Q: What is the target, and where does the binder sit?

A: The target is a GIY-YIG domain-containing protein. The binder, a nanobody, sits across its strands and neighbouring helices. All structures and outcomes here come from computation and are untested by experiment.

Q: Here are the starting sequences, each numbered sequentially rather than by an antibody scheme.

Target: MNCKNTPTQRKRRTDRNHAIYELFCEVTGESYIGLTVVSGTALSSVRGRFNRHLSRANTESKDWNLCEALRTYGREGFTPYLLEVVRGKTAAHARERELTAIMKPALNTL

Nanobody: QVQLQESGGGLVQAGGSLRLSCAASGNDIRFYSNGWYRQAPGKEREFVAAIIGPSYLDYADSVKGRFTISRDNAKNTVYLQMNSLKPEDTAVYYCASGGPDYWGQGTQVTVSS

Predicted starting complex, target first:
Amino acid sequence: MNCKNTPTQRKRRTDRNHAIYELFCEVTGESYIGLTVVSGTALSSVRGRFNRHLSRANTESKDWNLCEALRTYGREGFTPYLLEVVRGKTAAHARERELTAIMKPALNTL
Amino acid sequence: QVQLQESGGGLVQAGGSLRLSCAASGNDIRFYSNGWYRQAPGKEREFVAAIIGPSYLDYADSVKGRFTISRDNAKNTVYLQMNSLKPEDTAVYYCASGGPDYWGQGTQVTVSS
Repeated sequence: MNCKNTPTQRKRRTDRNHAIYELFCEVTGESYIGLTVVSGTALSSVRGRFNRHLSRANTESKDWNLCEALRTYGREGFTPYLLEVVRGKTAAHARERELTAIMKPALNTL
Repeated sequence: QVQLQESGGGLVQAGGSLRLSCAASGNDIRFYSNGWYRQAPGKEREFVAAIIGPSYLDYADSVKGRFTISRDNAKNTVYLQMNSLKPEDTAVYYCASGGPDYWGQGTQVTVSS
């Protein structure tokens, strides 16, 4: 994790913590990196988001690389990781973009 | 209930080596990013090294080639091997886990010239 701290001052009422997560396919070694709002613990939020990816894999047209891998390898083929927690939506999205640029996750469709 | 306990700090001459350990309890470090940060007196805490996810390693430019982060999942422990130490490496070193959501209490590293 990189401790380039989020901006020191955020002036908004909806400055919630966001979890940046990785879904790692144990079969292929490929990853997906995503972002979700923290509700409860950060790790439980990541696991909840993973469950939603799984449940929507057959119907979601977005994120088709991830959805195809989830359909092919199932829950048992993936491990979810908590990568970083970032306070504030803007900072979290900026950090997610930075991590995807560095790690180049193959299952991200963009 | 997550606890991180650093050890291995101390006084060392410039050019020397130290190995820091961070023993975790209350969580399984496998599912988190894990890292090291440091804070010198009067300065802000700064990033040193991290294992991001299962295997991606990231280092601050100032320590690349000298420091190595590693992890032993069976022992639930993260390590920082510090070689070719310089006086500017003097700081309290903290291990961190999660976002980081969890921090250790720190271990002092002092590098004398």

How do they meet?

A: The nanobody's CDR1 loop hydrogen bonds to the target strand at Leu82 and Leu83. CDR2 rests against target Glu22, Phe24 and Tyr81 in the strands and Ile102 and Met103 in a helix. CDR3 touches only lightly.

Q: Each trial changes the nanobody and is compared with the parent sequence, the best so far. What do Pro54Ile, Ala96Leu and Gly99Tyr do?

A: Pro54 in CDR2 packs against target Glu22, Phe24 and Tyr81. In CDR3, Ala96 has no steady contact and Gly99 grazes target Glu84 and Val85. Predicted binding is essentially unchanged, so the parent sequence stays. Ile54 keeps proline's partners and adds a hydrogen bond from its backbone to Glu22, while Tyr99 bonds to target Asn17 and packs against Val85. These additions bring no net gain.

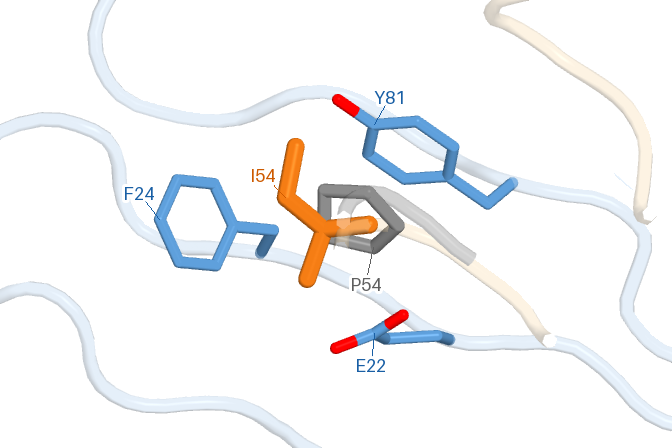
Pro54Ile beside target Glu22, Phe24 and Tyr81, with the old side chain gray, the new one orange and target residues blue. Dashes in these pictures mark polar contacts in a single prediction; the text counts only contacts that most of the models share.

Q: What about Arg30Ala and Phe31Met in CDR1?

A: Arg30 brushes target Tyr81. Phe31 lies against target Leu43 and Thr79 and shares a backbone hydrogen bond with Leu82. The predicted effect is neutral, and neither is kept. Met31 retains the bond but loses the packing, and binder Tyr32 leaves Leu43, suggesting that the backbone pairing matters more than those contacts.

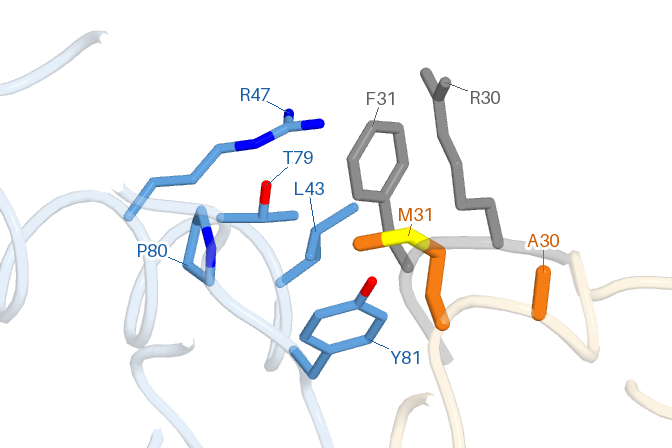
Phe31Met and Arg30Ala near target Leu43, Thr79 and Tyr81.

Q: And Arg30Tyr, Gly53Met and Ser97Phe?

A: Arg30 skims target Tyr81, Gly53 in CDR2 skims Glu22, Tyr81 and Leu83, and Ser97 in CDR3 has no steady partner. Together they are predicted to weaken binding greatly. No reliable pose emerges. Methionine may crowd the space at 53, but the changes cannot be separated.

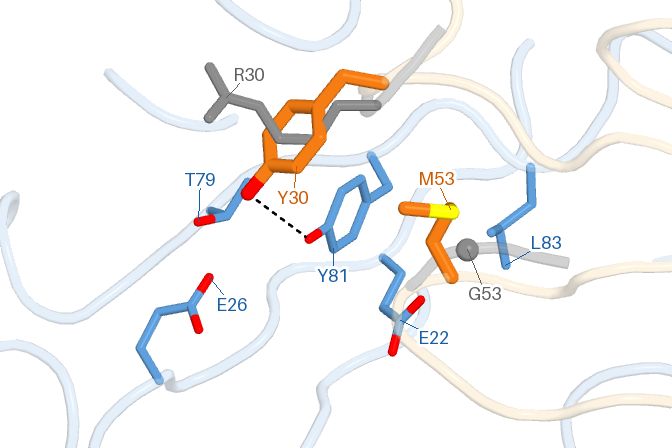
Gly53Met and Arg30Tyr near target Glu22, Tyr81 and Leu83.

Q: How do Tyr32Phe, Gly53Ser and Gly98Lys fare?

A: Tyr32 in CDR1 packs against target Leu43 and Leu82, Gly53 is close to Glu22 and Tyr81, and Gly98 in CDR3 grazes Leu82 through Glu84. The predicted effect is negative. The nanobody adopts a different pose, with Ser53 hydrogen bonding to Glu22 and leaning on Tyr81, while Phe32 and Lys98 have no steady contacts. The new bond may not repay what the shift costs.

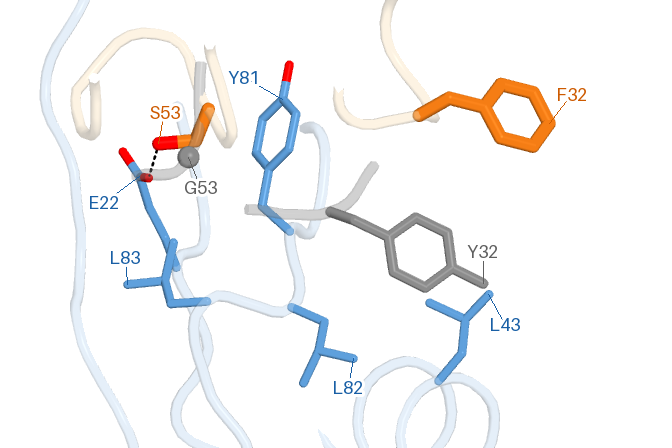
Gly53Ser and Tyr32Phe with target Glu22, Leu43, Tyr81 and Leu82.

Q: What happens with Gly53Trp and Gly99Leu?

A: Both glycines touch the target lightly, Gly53 around Tyr81 and Gly99 at Glu84 and Val85. The pair is predicted to diminish binding sharply, and the pose becomes uncertain. Since position 99 accepted tyrosine earlier, the bulky tryptophan is the likelier cause.

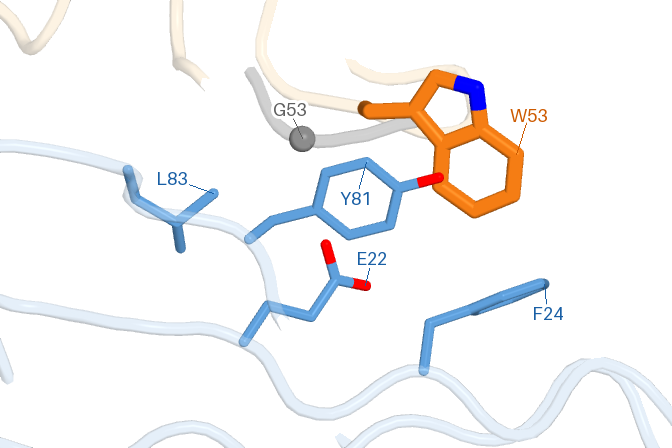
Gly53Trp among target Glu22, Phe24, Tyr81 and Leu83.

Q: Next come Phe31Tyr, Asn34Phe and Ile51Phe.

A: Phe31 contacts target Leu43, Thr79 and Leu82, while Asn34 in CDR1 and Ile51 in CDR2 have no steady partners. This set is predicted to weaken binding. Tyr31 preserves its contacts and the new phenylalanines make none, but binder Pro54 loses its packing with target Glu22. The added bulk may nudge CDR2.

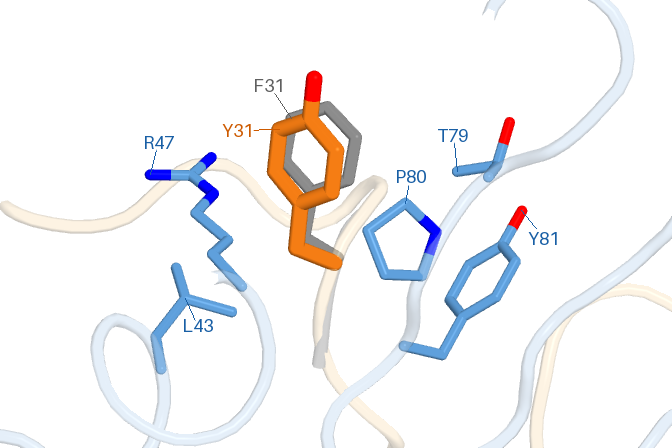
Phe31Tyr beside target Leu43 and Thr79.

Q: What does Gly53Asp do alone?

A: Gly53 sits just within reach of target Glu22, Tyr81 and Leu83. The predicted effect is strongly negative, with no dependable pose. Aspartate probably needs space that glycine leaves free, and its negative charge could also repel Glu22.

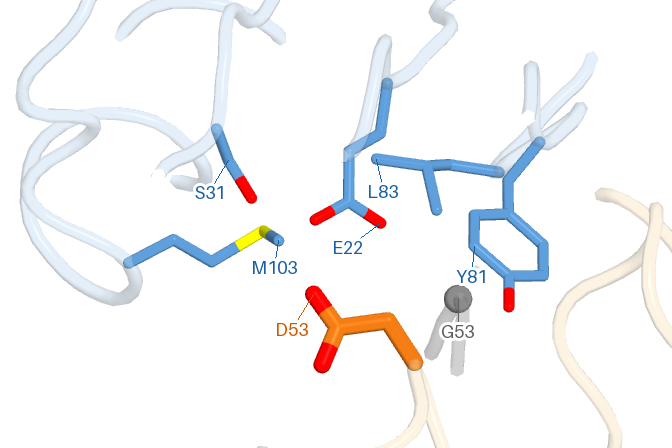
Gly53Asp near target Glu22, Tyr81 and Leu83.

Q: And Tyr56Ile?

A: Tyr56 in CDR2 rests on target Ile102 and Met103. The change is predicted to diminish binding greatly. The nanobody finds no settled position, perhaps because a short, branched side chain cannot cover this hydrophobic helix surface as a flat ring does.

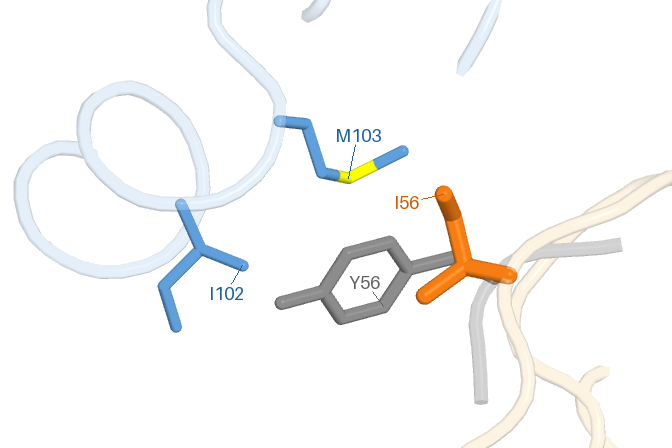
Tyr56Ile beside target Ile102 and Met103.

Q: What about Tyr32Leu with Tyr56Gln?

A: Tyr32 packs against target Leu43 and Leu82, and Tyr56 against Ile102 and Met103. Replacing both is predicted to weaken binding severely. The pose is unresolved. Two rings leave hydrophobic patches at once, so either loss could be responsible.

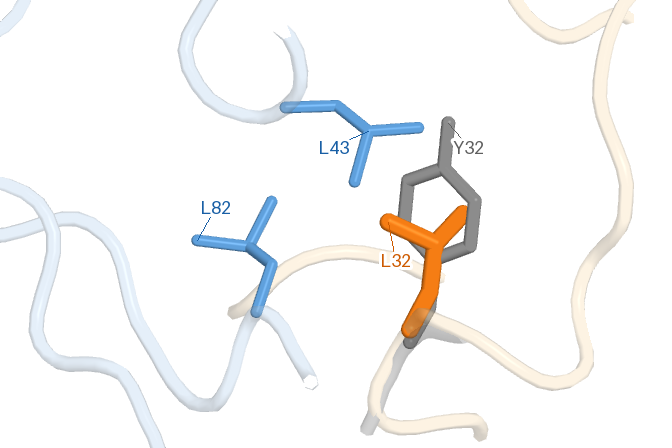
Tyr32Leu beside target Leu43 and Leu82.

Q: How about Ser33Thr, Ile52Thr and Asp101Gly?

A: Ser33 in CDR1 pairs backbones with target Leu82, packs against Leu83 and hydrogen bonds to its backbone. Ile52 in CDR2 contacts Leu83 and Met103, and Asp101 in CDR3 brushes Ala42 and Val85. The predicted effect is very negative, with no trustworthy pose. Branching at 33 or polarity at 52 could each disturb the fit around Leu83.

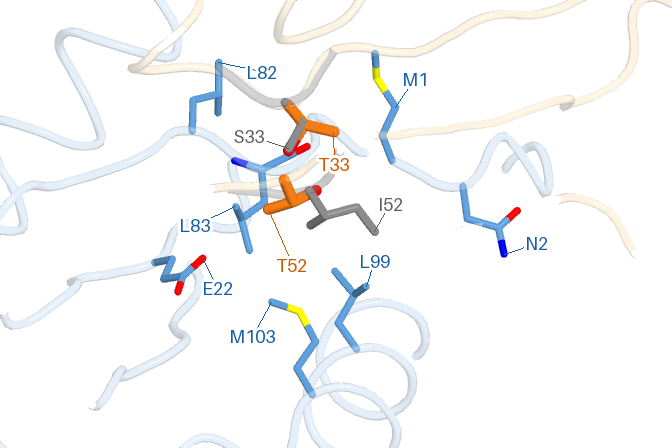
Ser33Thr and Ile52Thr, overlaid on the earlier pose, near target Leu82, Leu83 and Met103.

Q: What follows from Tyr56Trp?

A: Tyr56 covers target Ile102 and Met103. Tryptophan is predicted to diminish binding. It reaches both residues, so the contacts do not explain the decline, though the larger ring may fit less comfortably.

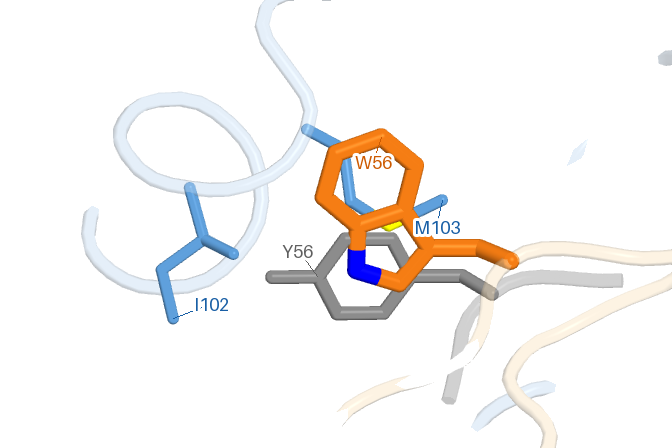
Tyr56Trp with target Ile102 and Met103.

Q: And Gly53Leu?

A: Gly53 lightly touches target Glu22, Tyr81 and Leu83. This change is predicted to weaken binding greatly and leaves no credible pose. An uncharged side chain doing as poorly as aspartate points to crowding, or to a loop shape that favors glycine.

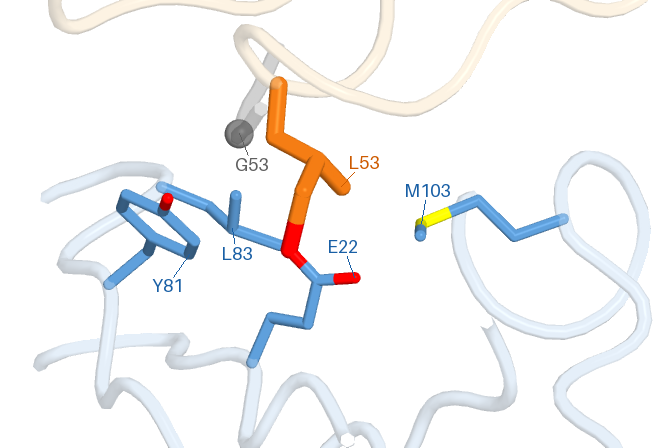
Gly53Leu near target Glu22, Tyr81, Leu83 and Met103.

Q: What does Tyr56Leu do?

A: The tyrosine spans target Ile102 and Met103. Here the predicted effect is negative. Leu56 holds Met103 but loses Ile102, so hydrophobic character alone seems insufficient without the ring's reach.

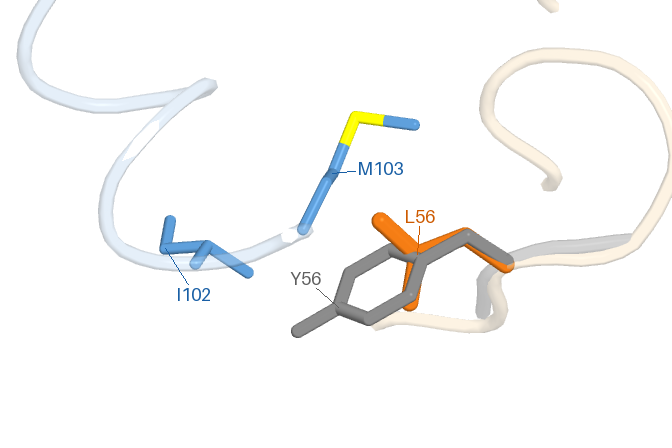
Tyr56Leu next to target Ile102 and Met103.

Q: And Gly53Ile?

A: Glycine again starts in slight contact with target Glu22, Tyr81 and Leu83. Isoleucine is predicted to diminish binding steeply. No stable placement appears, consistent with a tight spot where only small serine has kept a pose, and a different one at that.

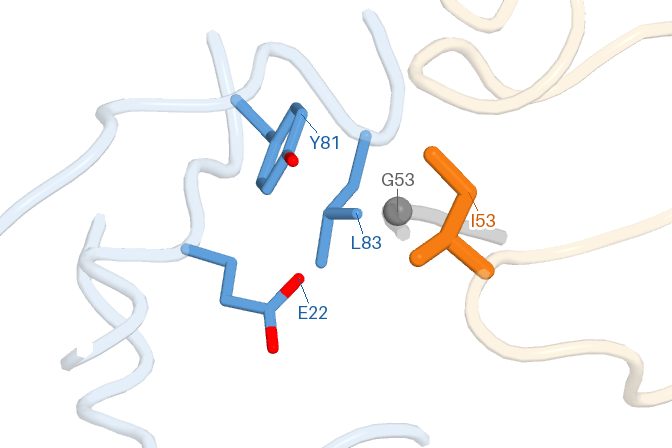
Gly53Ile among target Glu22, Tyr81 and Leu83.

Q: What about Ser33Val?

A: Ser33 hydrogen bonds to the target backbone at Leu82 and Leu83. The predicted effect is strongly negative, and the pose is no longer well defined. Valine lacks the hydroxyl and adds a branch, which probably hinders close approach to the strand.

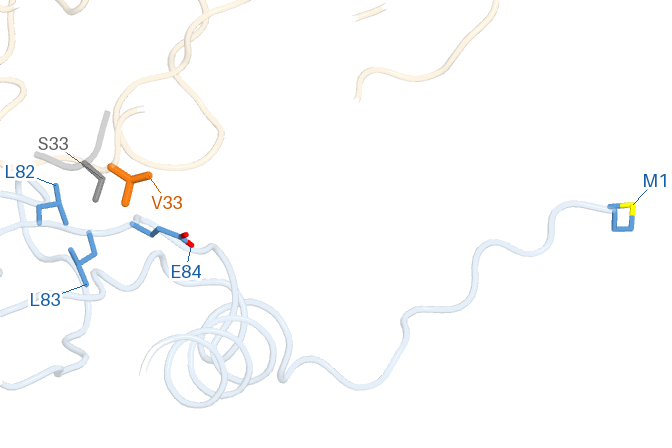
Ser33Val beside target Leu82, Leu83 and Glu84.

Q: How does Pro54Arg fare?

A: Pro54 lies against target Glu22, Phe24 and Tyr81. Arginine is predicted to boost binding greatly, and this becomes the parent sequence. Arg54 still packs against Phe24 and Tyr81, bonds to Glu22 through the backbone NH that proline lacks, and forms a salt bridge with target Glu26. Isoleucine also made the backbone bond, in a trial with no net gain, so the salt bridge is the likelier source.

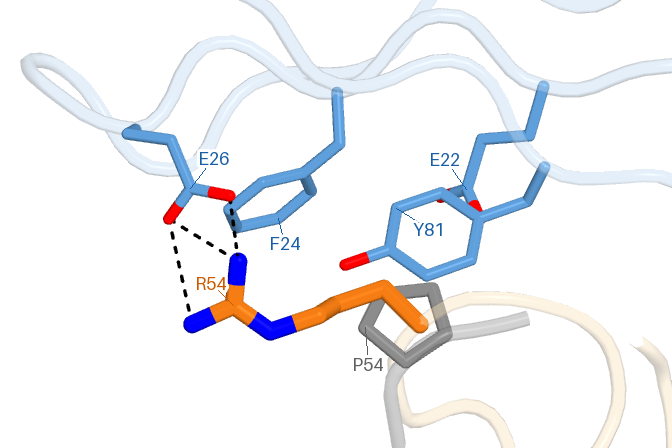
Pro54Arg with target Glu22, Phe24, Glu26 and Tyr81.

Q: On that parent sequence, what does Ser33Asn do?

A: Ser33 bonds to target Leu82 and Leu83 and packs against the latter. The change is predicted to weaken binding markedly, so serine stays. Asn33 makes the same contacts, which leaves the loss unexplained. With threonine and valine also faring poorly, a tight size limit is plausible.

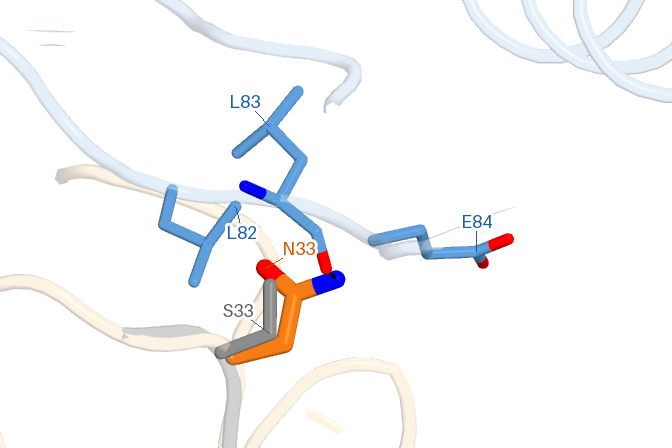
Ser33Asn near target Leu82, Leu83 and Glu84.

Q: What about Ile52Leu, Ser55Arg and Tyr56Phe, all in CDR2?

A: Ile52 contacts target Leu83 and Met103, Ser55 has no steady partner, and Tyr56 rests on Ile102 and Met103. The predicted effect is positive, and all three join the parent sequence. Leu52 keeps only Met103, Arg55 packs against target Phe24 and hydrogen bonds to the Gly29 backbone, and Phe56 retains both helix contacts. Arginine's reach may help and the tyrosine hydroxyl seems dispensable, but no change is tested alone.

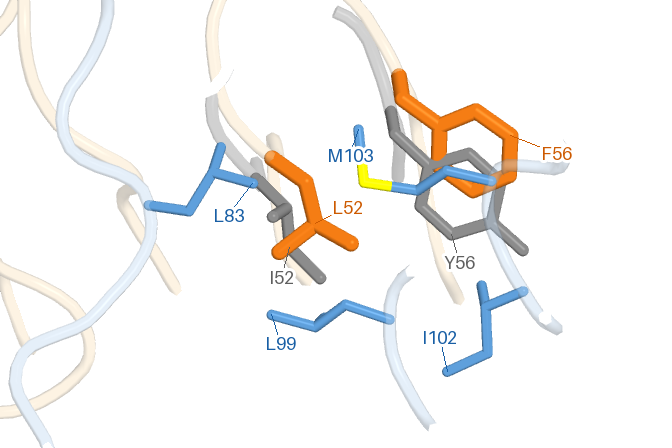
Ile52Leu and Tyr56Phe near target Leu83, Ile102 and Met103.

Q: And Pro100Thr with Asp101Glu in CDR3?

A: Pro100 has no steady contact, and Asp101 now packs against target Val85. The pair is predicted to strengthen binding and is carried forward. Thr100 has no steady partner either and Glu101 stays on Val85, but binder Gly99 gains a backbone hydrogen bond with target Leu83. Removing proline may free the loop to meet the strand, though either change could contribute.

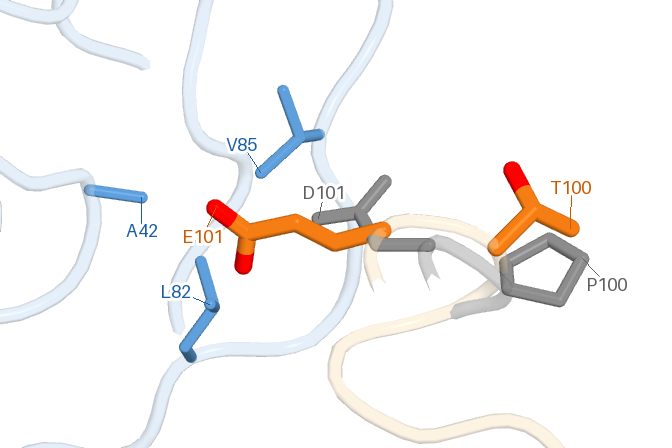
Asp101Glu and Pro100Thr near target Ala42, Leu82 and Val85.

Q: Which design is best overall?

A: The one combining Ile52Leu, Pro54Arg, Ser55Arg, Tyr56Phe, Pro100Thr and Asp101Glu. It is predicted to bind far more strongly than the start, with a confidently modelled interface.

Final nanobody: QVQLQESGGGLVQAGGSLRLSCAASGNDIRFYSNGWYRQAPGKEREFVAAILGRRFLDYADSVKGRFTISRDNAKNTVYLQMNSLKPEDTAVYYCASGGTEYWGQGTQVTVSS

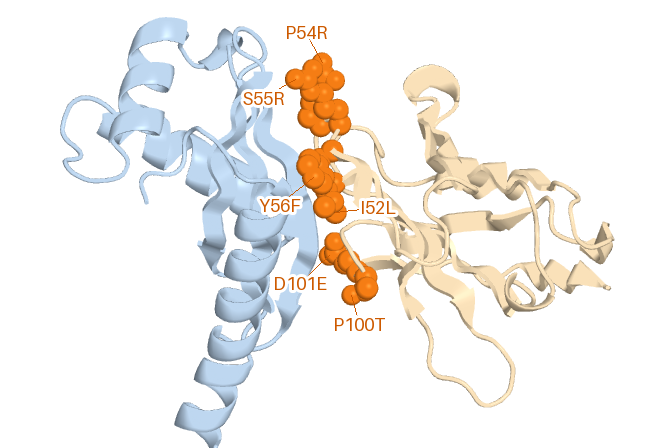
The final complex, with the target pale blue, the binder pale orange and side chains that differ from the start as orange spheres.

Q: What does this target want from a binder?

A: The predictions favor backbone pairing with target Leu82 and Leu83, supplied by binder Phe31, Ser33 and Gly99. Position 33 suits small serine, and Tyr32 packs against target Leu43 and Leu82. Arginine at 54 offers the clearest gain, lying along target Phe24 and Tyr81 and reaching acidic Glu26, while Arg55 adds packing on Phe24. The helix patch at target Ile102 and Met103 favors phenylalanine or tyrosine at 56, with a hydrophobic residue at 52 alongside.

The predictions argue against replacing Gly53, enlarging Ser33, or putting an aliphatic side chain or tryptophan at 56. Those changes can diminish predicted binding even where the same contacts survive.